# Side-chain swaps in a minibinder against a bacterial ester cyclase

The target is an ester cyclase from a Betaproteobacteria bacterium.

Target sequence: MAAIQWTDVAQRLKWEATPEGYDRIRTVWLKHCDTELRQDMEGLLSTLTDDCVYTVLRTTATGATRQRWDGQEGARAFYTALFQAFPDQNWQPEAVVMGPQGVFSAVVLNARQVAPWAGIAPTGQTVSIRMFVYFIWAPDKGKFGGEVVYIAPIAE

Starting binder: RKLTKPEQFTVFLKLLLDNMIESFEEDNPGTDDPEKIKKLEEGVKAMKKIIKAQEAYVERLKQ

A model of the two together, with the target as the first chain:
């Protein structure tokens, strides 16, 4: 099976939901979340395909911005920047939806921000950043093909 | 003005559609492969239906 592409939505909608598939996705997703919270870079990257894609979508006052990172090296750069900006980060999912295509969540990042991240300037204070996060599943690899992270507008 | 969570989700879906199109161009520069183009067109159609359903839902919440 070729690498997962965002343009293949119609085909992914046809994927079958099975108890075994669900258990695989849930297990890998929980590992990804655990290793991310522990800042275990190698464990975190082990949940991602070699050709993974990370995308951040953010609404600004003048429109929208988009950033993209490719591959394991790209994912490493993405998480390095995240961990540098939020050394004490803690993610709290408010809703999680899981299916054959992967995992969607509504989450809040609560952390002290100490470096710029995603175009957001640091204050040195605790921030609450609301996000929608979509992990795309690669069934032939048993790993995630990356994430799309939407960052909701920050108050003030 | 602050958007509600459902309104923010609508914005997210629209940005996802834009991302799908941009990713196609990045991953397949200059392609004329009919199979790939058909998959993109089908994905765009599916996303537009989802966005319209979401917009209708948001409108119902305002009532």
């Amino acid at each position: 099976m070729a690498a997962i592409q965002w343009t293949d939505v119609a085909q992914r909608l046809k994927w079958e939901a099975t108890p075994e598939g669900y258990d695989r996705i849930r297990t890998v997703w929980l590992k990804h979340c655990d290793t991310e919270l522990r800042q275990d870079m190698e464990g975190l990257l082990s949940t991602l395909t070699d050709d993974c894609v990370y995308t951040v979508l953010r609404t600004t006052a003048t429109g929208a911005t988009r950033q993209r990172w490719d591959g394991q090296e790209g994912a490493r750069a993405f998480y390095t920047a995240l961990f540098q900006a939020f050394p004490d980060q803690n993610w709290q999912p408010e809703a999680v939806v899981m299916g054959p295509q992967g995992v969607f969540s509504a989450v809040v990042l609560n952390a002290r921000q100490v470096a710029p991240w995603a175009g957001i300037a640091p204050t040195g204070q605790t921030v609450s950043i609301r996000m929608f996060v979509y992990f795309i599943w690669a069934p032939d690899k048993g790993k995630f093909g990356g994430e799309v992270v939407y960052i909701a507008p920050i108050a003030e | 003005r602050k958007l509600t969570k459902p309104e923010q989700f609508t914005v997210f879906l629209k940005l996802l559609l834009d991302n799908m199109i941009e990713s196609f161009e990045e991953d397949n520069p200059g392609t004329d492969d009919p199979e790939k183009i058909k998959k993109l067109e089908e994905g765009v159609k599916a996303m537009k239906k989802i966005i319209k359903a979401q917009e209708a839902y948001v409108e119902r919440l305002k009532q």

All structures here are computed models, so every effect on binding is a prediction, not a measurement.

## Trial 1

F24L makes predicted binding much weaker. In the starting design, the first incumbent, Phe24 of binder helix 1 rests against Thr7 in the target's N-terminal loop. Leucine is still hydrophobic but may cover that loop less well than a ring. The variant cannot be placed reliably, so its contacts are unknown.

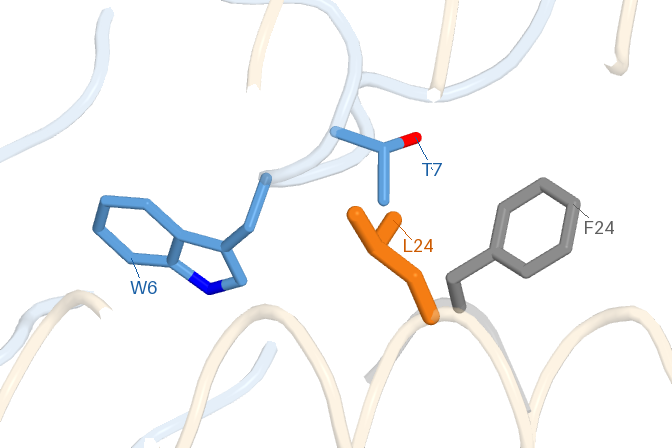
F24L overlaid on the incumbent's pose near target Trp6 and Thr7, with the old side chain gray, the new one orange and target residues blue. These views use one predicted model apiece and draw its polar contacts as dashes; some don't hold up in repeat predictions, and the text doesn't count them.

## Trial 2

With V11L/F12I, the modelled interface deteriorates sharply. Both positions lie on binder helix 1 and face the target's strands: Val11 meets target Tyr150, while Phe12 lies against target Phe104, Phe132 and Tyr150. Reshaping both side chains plausibly spoils the fit to this aromatic patch, and no dependable pose emerges.

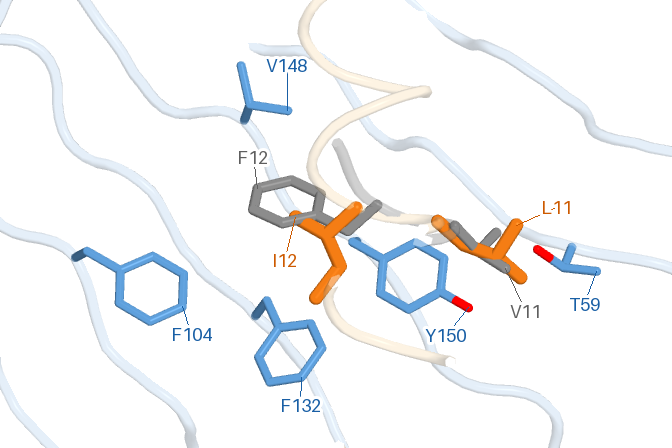
V11L/F12I overlaid on the incumbent's pose, with target Phe104, Phe132 and Tyr150.

## Trial 3

Predicted binding is far weaker after S23D/D27Y. Late in binder helix 1, Ser23 hydrogen-bonds to target Arg66 and Asp27 forms a salt bridge with target Arg68. Tyrosine cannot keep that charge pairing, but with both swaps together and the binding mode uncertain, neither can be singled out.

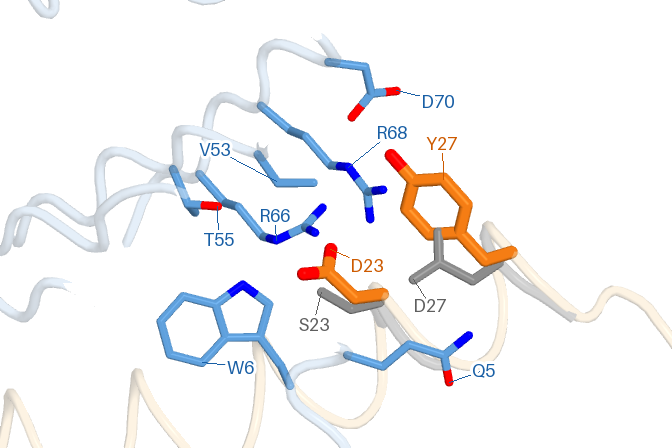
S23D/D27Y overlaid on the incumbent's pose, with target Arg66 and Arg68.

## Trial 4

K39Y causes the modelled interface to deteriorate severely. Lys39, on binder helix 2, only grazes target Thr7 and Asp8, so lost contacts explain little. Removing a positive charge near the aspartate may matter, though the variant's placement is too uncertain to tell.

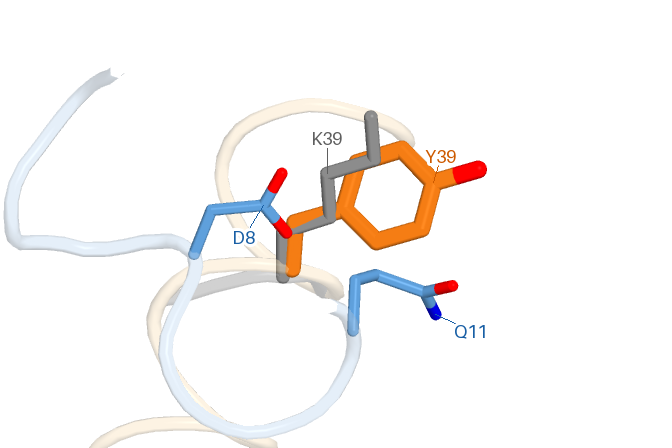
K39Y overlaid on the incumbent's pose, with target Asp8 and Gln11.

## Trial 5

F12I alone gives weaker predicted binding and no trustworthy pose. A branched isoleucine probably cannot replace the broad face that binder Phe12 presents to target Phe104, Phe132 and Tyr150. The loss is smaller than in trial 2, suggesting that V11L adds a cost there.

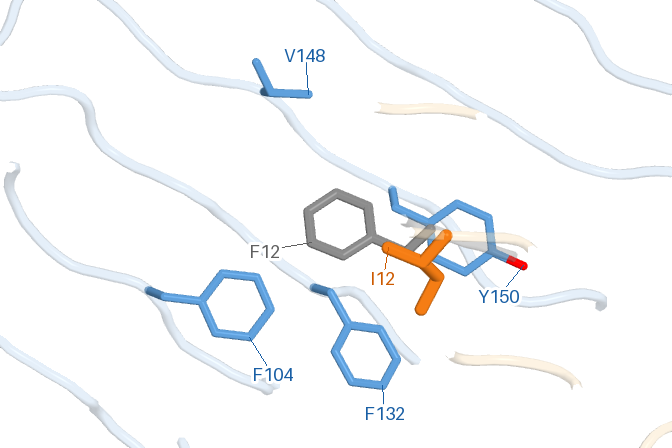
F12I beside target Phe104, Phe132, Val148 and Tyr150.

## Trial 6

The modelled interface deteriorates heavily with M20L/G43W. Met20 of binder helix 1 nestles against target Trp6 and Thr7, and Gly43 of helix 2 sits at the fringe of target Thr7 and Val9. Leucine has less reach than methionine, and tryptophan adds bulk where there was no side chain. Either could explain why the complex becomes poorly defined.

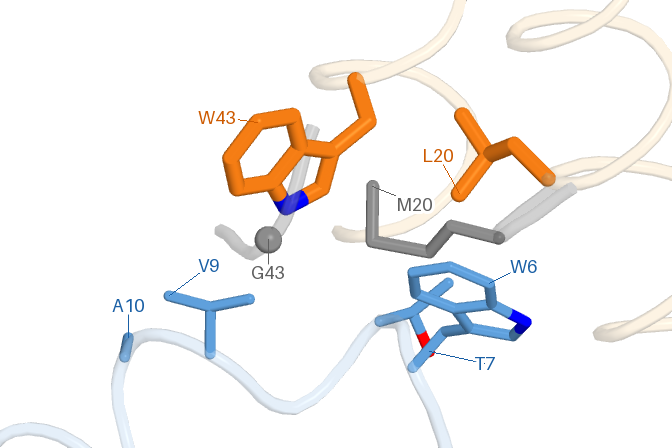
M20L/G43W near target Trp6, Thr7, Val9 and Ala10.

## Trial 7

L16V/N19F leaves predicted binding much weaker. Midway along binder helix 1, Leu16 contacts target Val148, while Asn19 touches target Leu57 and hydrogen-bonds to target Arg66. Valine is shorter and less suited to a helix, and phenylalanine is bulky and cannot make that bond. Without a reliable pose, their effects remain unresolved.

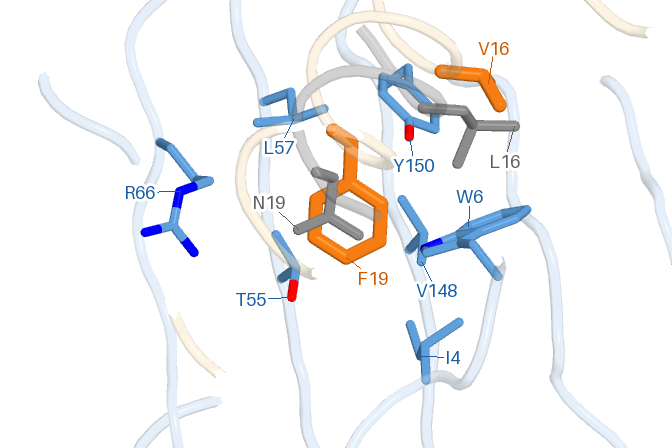
L16V/N19F among target Leu57, Arg66 and Val148.

## Trial 8

Under L16M, the modelled interface deteriorates. Methionine preserves the hydrophobic character of binder Leu16, yet the model no longer settles on a clear binding mode. Leucine's particular shape may suit target Val148 better than a flexible, unbranched chain does.

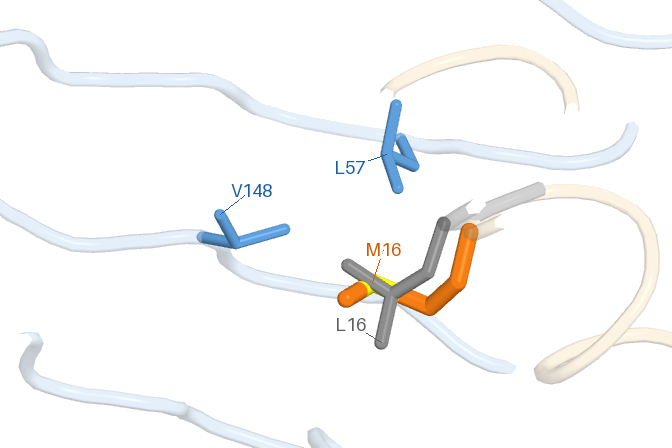
L16M beside target Leu57 and Val148.

## Trial 9

F12E/D27G makes predicted binding far weaker, and the binder's position becomes uncertain. Glutamate replaces the binder ring that meets target Phe104, Phe132 and Tyr150, putting a charge where it is probably unwelcome. Glycine removes the salt bridge to target Arg68 and may loosen helix 1. Either swap could be responsible.

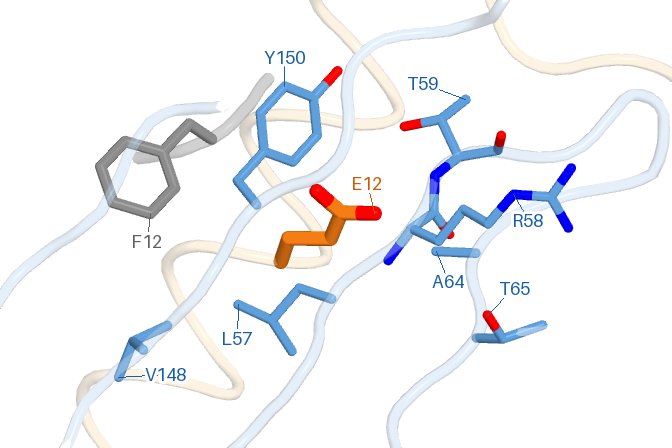
F12E overlaid on the incumbent's pose, with target Leu57, Val148 and Tyr150.

## Trial 10

Predicted binding is weaker with F24E. The binder again loses the ring that lies against target Thr7, and again has no credible pose. Since glutamate costs less than leucine does, hydrophobicity alone does not explain this position. The starting design remains the incumbent.

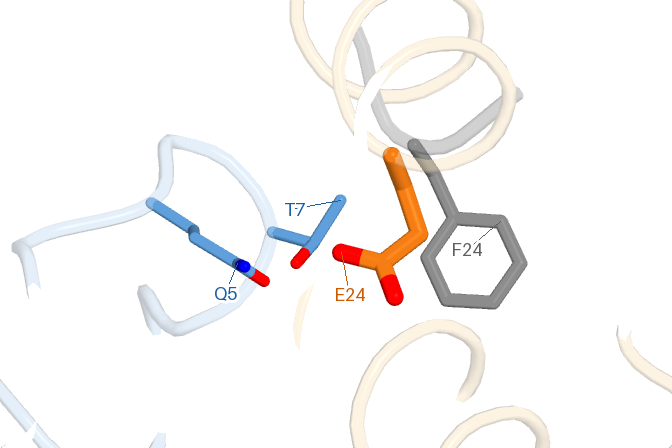
F24E overlaid on the incumbent's pose, with target Gln5 and Thr7.

## Trial 11

With K5I/K39R, the modelled interface improves greatly. Lys5, near the start of binder helix 1, forms a salt bridge with target Glu94 but also sits close to the like-charged target Arg130. Isoleucine gives up the bridge, removes the likely repulsion and lies against that arginine.

On binder helix 2, Arg39 turns a glancing contact into a salt bridge with target Asp8 and also reaches target Gln11, which gains a hydrogen bond from binder Glu42. Both swaps look chemically favorable, but neither is tested alone. The pair is carried forward as the new incumbent.

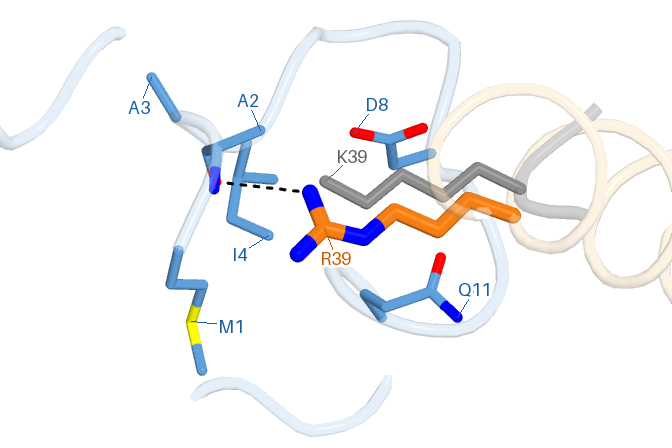
K39R near target Ile4, Asp8 and Gln11.

## Trial 12

D27V makes predicted binding much weaker. The binder's salt bridge to target Arg68 disappears, and valine finds no consistent partner. Binder Met20, Asn28 and Glu42 also lose their links to target Trp6, Gln5 and Gln11, respectively. The aspartate may therefore help position the whole binder, consistent with the losses in trials 3 and 9.

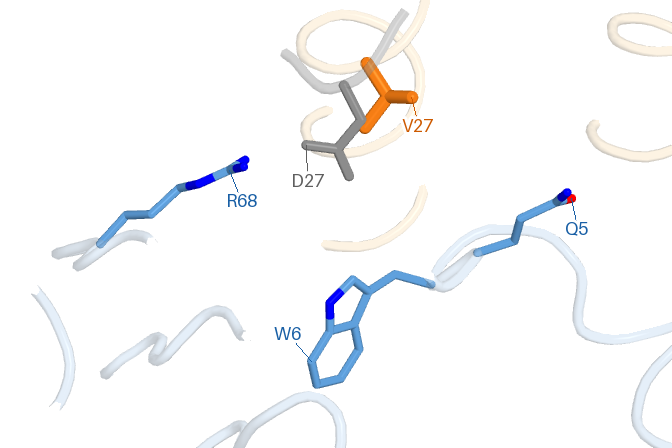
D27V near target Gln5, Trp6 and Arg68.

## Trial 13

The modelled interface improves with N19S. Like asparagine, binder Ser19 touches target Leu57 and hydrogen-bonds to target Arg66, so the contacts do not explain the gain. A smaller polar group may simply fit more comfortably. The swap joins K5I/K39R in the incumbent.

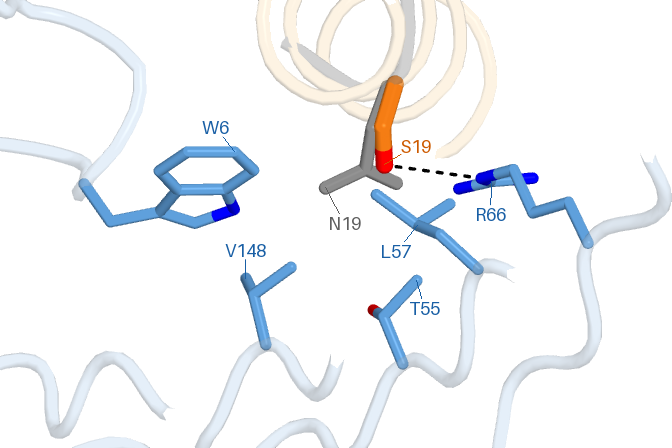
N19S beside target Leu57 and Arg66.

## Trial 14

After F24M, predicted binding is far weaker. In the incumbent, binder Phe24 only brushes target Gln5 and Thr7, and methionine makes no lasting contact. That small change hardly accounts for the loss. Because leucine and glutamate also fare badly, the ring may instead support the binder's own fold.

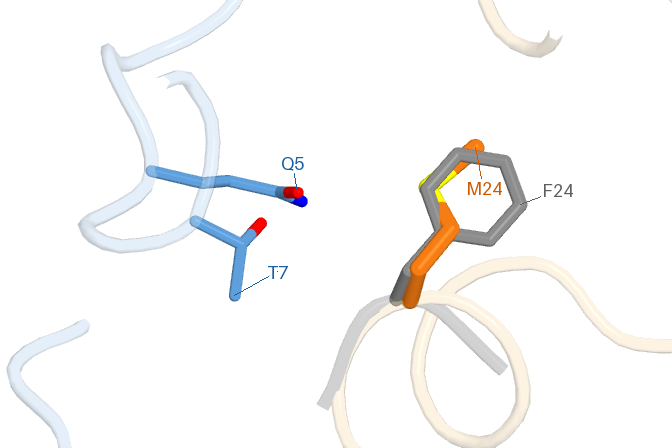
F24M near target Gln5 and Thr7.

## Trial 15

Q8N/E26Q causes the modelled interface to deteriorate. Early in binder helix 1, Asn8 keeps glutamine's contacts with target Phe132 and Tyr150, including the hydrogen bond to the tyrosine. Binder Gln26 still touches target Arg68 but lacks glutamate's salt bridges to it and to target Arg66.

Elsewhere, binder Leu3 reaches target Pro153, Leu15 shifts from target Ala64 to Thr59, and Asn28 loses its bond to target Gln5. The missing charge is a plausible cause, although this trial does not isolate it.

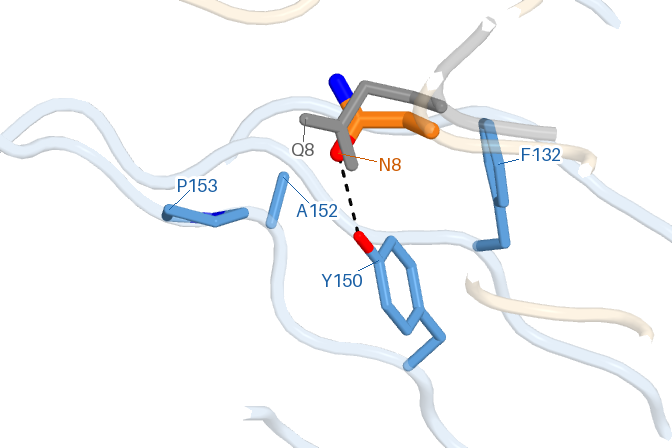
Q8N beside target Phe132, Tyr150, Ala152 and Pro153.

## Trial 16

Predicted binding is essentially unchanged by Q8M/F9L. Binder Met8 gives up the hydrogen bond to target Tyr150 but spreads across target Arg130, Met131, Phe132, Tyr150 and Ala152. Binder Leu9 keeps target Phe132 and loses Phe104. Target Arg130 also trades its contact with binder Ile5 for a backbone hydrogen bond with binder Leu3. Gains and losses may cancel, and the incumbent stays.

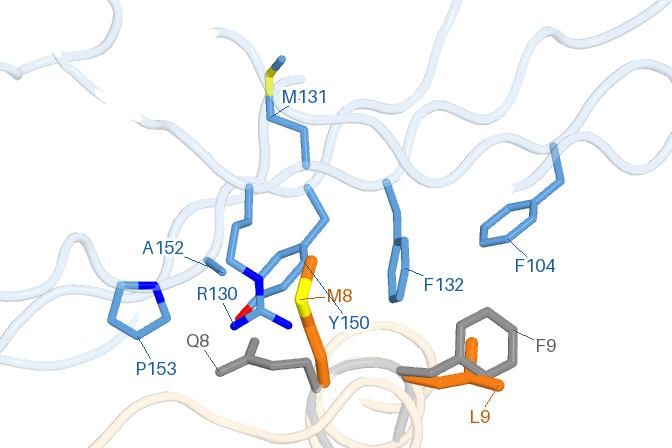
Q8M/F9L among target Phe104, Arg130, Phe132 and Tyr150.

## Trial 17

E26N makes the modelled interface deteriorate sharply. The shorter, neutral asparagine loses the binder's salt bridges from this position to target Arg66 and Arg68, and scarcely reaches the latter. Binder Ser19 and Ser23 both lose their hydrogen bonds to target Arg66, with Ser23 turning to target Trp6, and binder Leu15 leaves target Ala64. Alongside trial 15, this suggests that glutamate's charge and reach help organize the surrounding polar network.

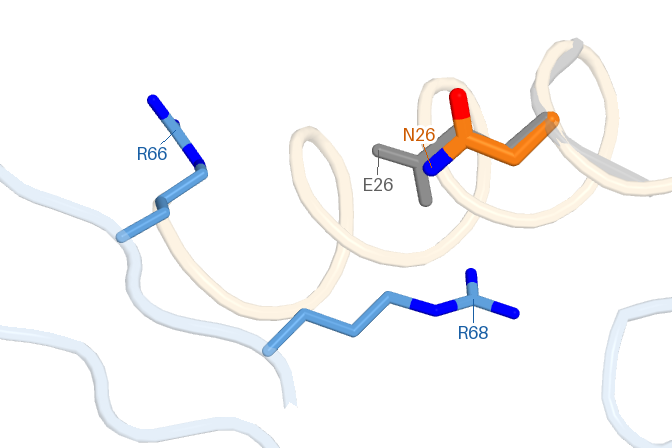
E26N facing target Arg66 and Arg68.

## Trial 18

With S23D alone, predicted binding is weaker. Binder Ser23 touches target Trp6 and hydrogen-bonds to target Arg66, whereas aspartate hydrogen-bonds to the tryptophan and forms salt bridges with target Arg66 and Arg68. However, binder Glu26 no longer lies against target Arg68, and binder Asn28 and Arg39 lose contact with target Gln5 and Gln11, respectively. Another acid may crowd the binder's Glu22, Glu26 and Asp27, which already serve these arginines.

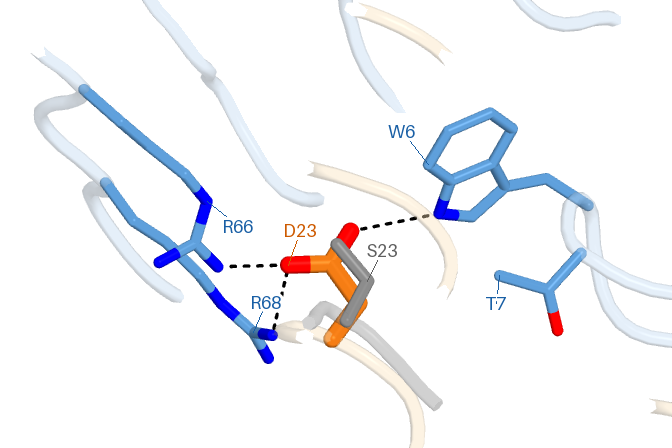
S23D near target Trp6, Arg66 and Arg68.

## Trial 19

Q8E makes predicted binding stronger. Binder Glu8 retains the contacts with target Phe132 and Tyr150, keeps the hydrogen bond to the tyrosine and adds contact with target Ala152. A carboxylate may accept that bond better than an amide while preserving glutamine's reach. The variant becomes the incumbent.

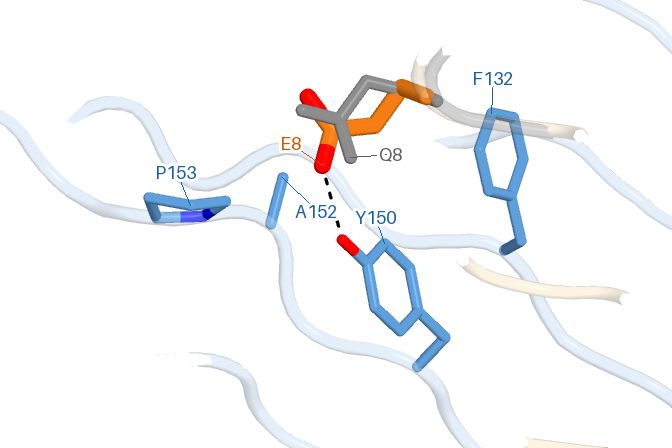
Q8E beside target Phe132, Tyr150 and Ala152.

## The final design and what the target favors

The best design overall carries K5I/Q8E/N19S/K39R. Its interface is modelled with confidence, and predicted binding is much stronger than at the start.

Final binder: RKLTIPEEFTVFLKLLLDSMIESFEEDNPGTDDPEKIKRLEEGVKAMKKIIKAQEAYVERLKQ

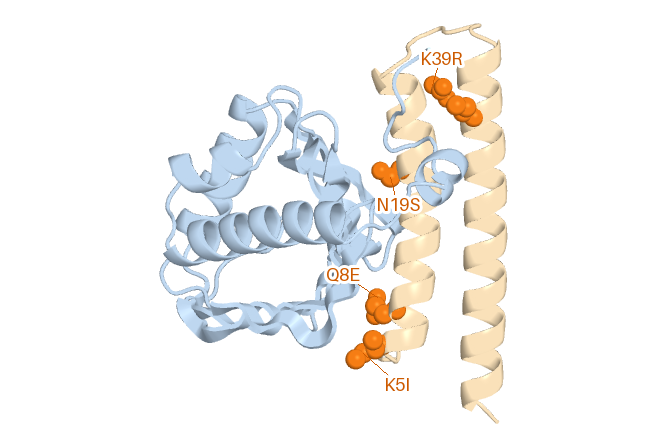
The final complex, with the target pale blue, the binder pale orange and side chains that differ from the start as orange spheres.

The predictions favor a hydrophobic face on binder helix 1 against the target's strands. Binder Phe12 covers target Phe104, Phe132 and Tyr150, supported by binder Phe9, Val11, Leu15 and Leu16, while binder Met20 meets target Trp6, Thr7 and Val9. Shape appears to matter, since even hydrophobic replacements at binder positions 12 and 16 lose ground. Binder position 24 favors phenylalanine despite making little direct contact.

Around target Arg66 and Arg68, the models favor the binder's acidic Glu22, Glu26 and Asp27, with small, neutral serines at binder positions 19 and 23. At the other end of helix 1, glutamate at position 8 suits target Tyr150. A nonpolar binder residue 5 beside target Arg130 and an arginine at binder position 39 near target Asp8 are favored as a pair.

The predictions argue against neutralizing binder positions 26 or 27, removing the rings at 12 or 24, placing tyrosine at 39, or adding an acid at 23, even though that acid makes new salt bridges.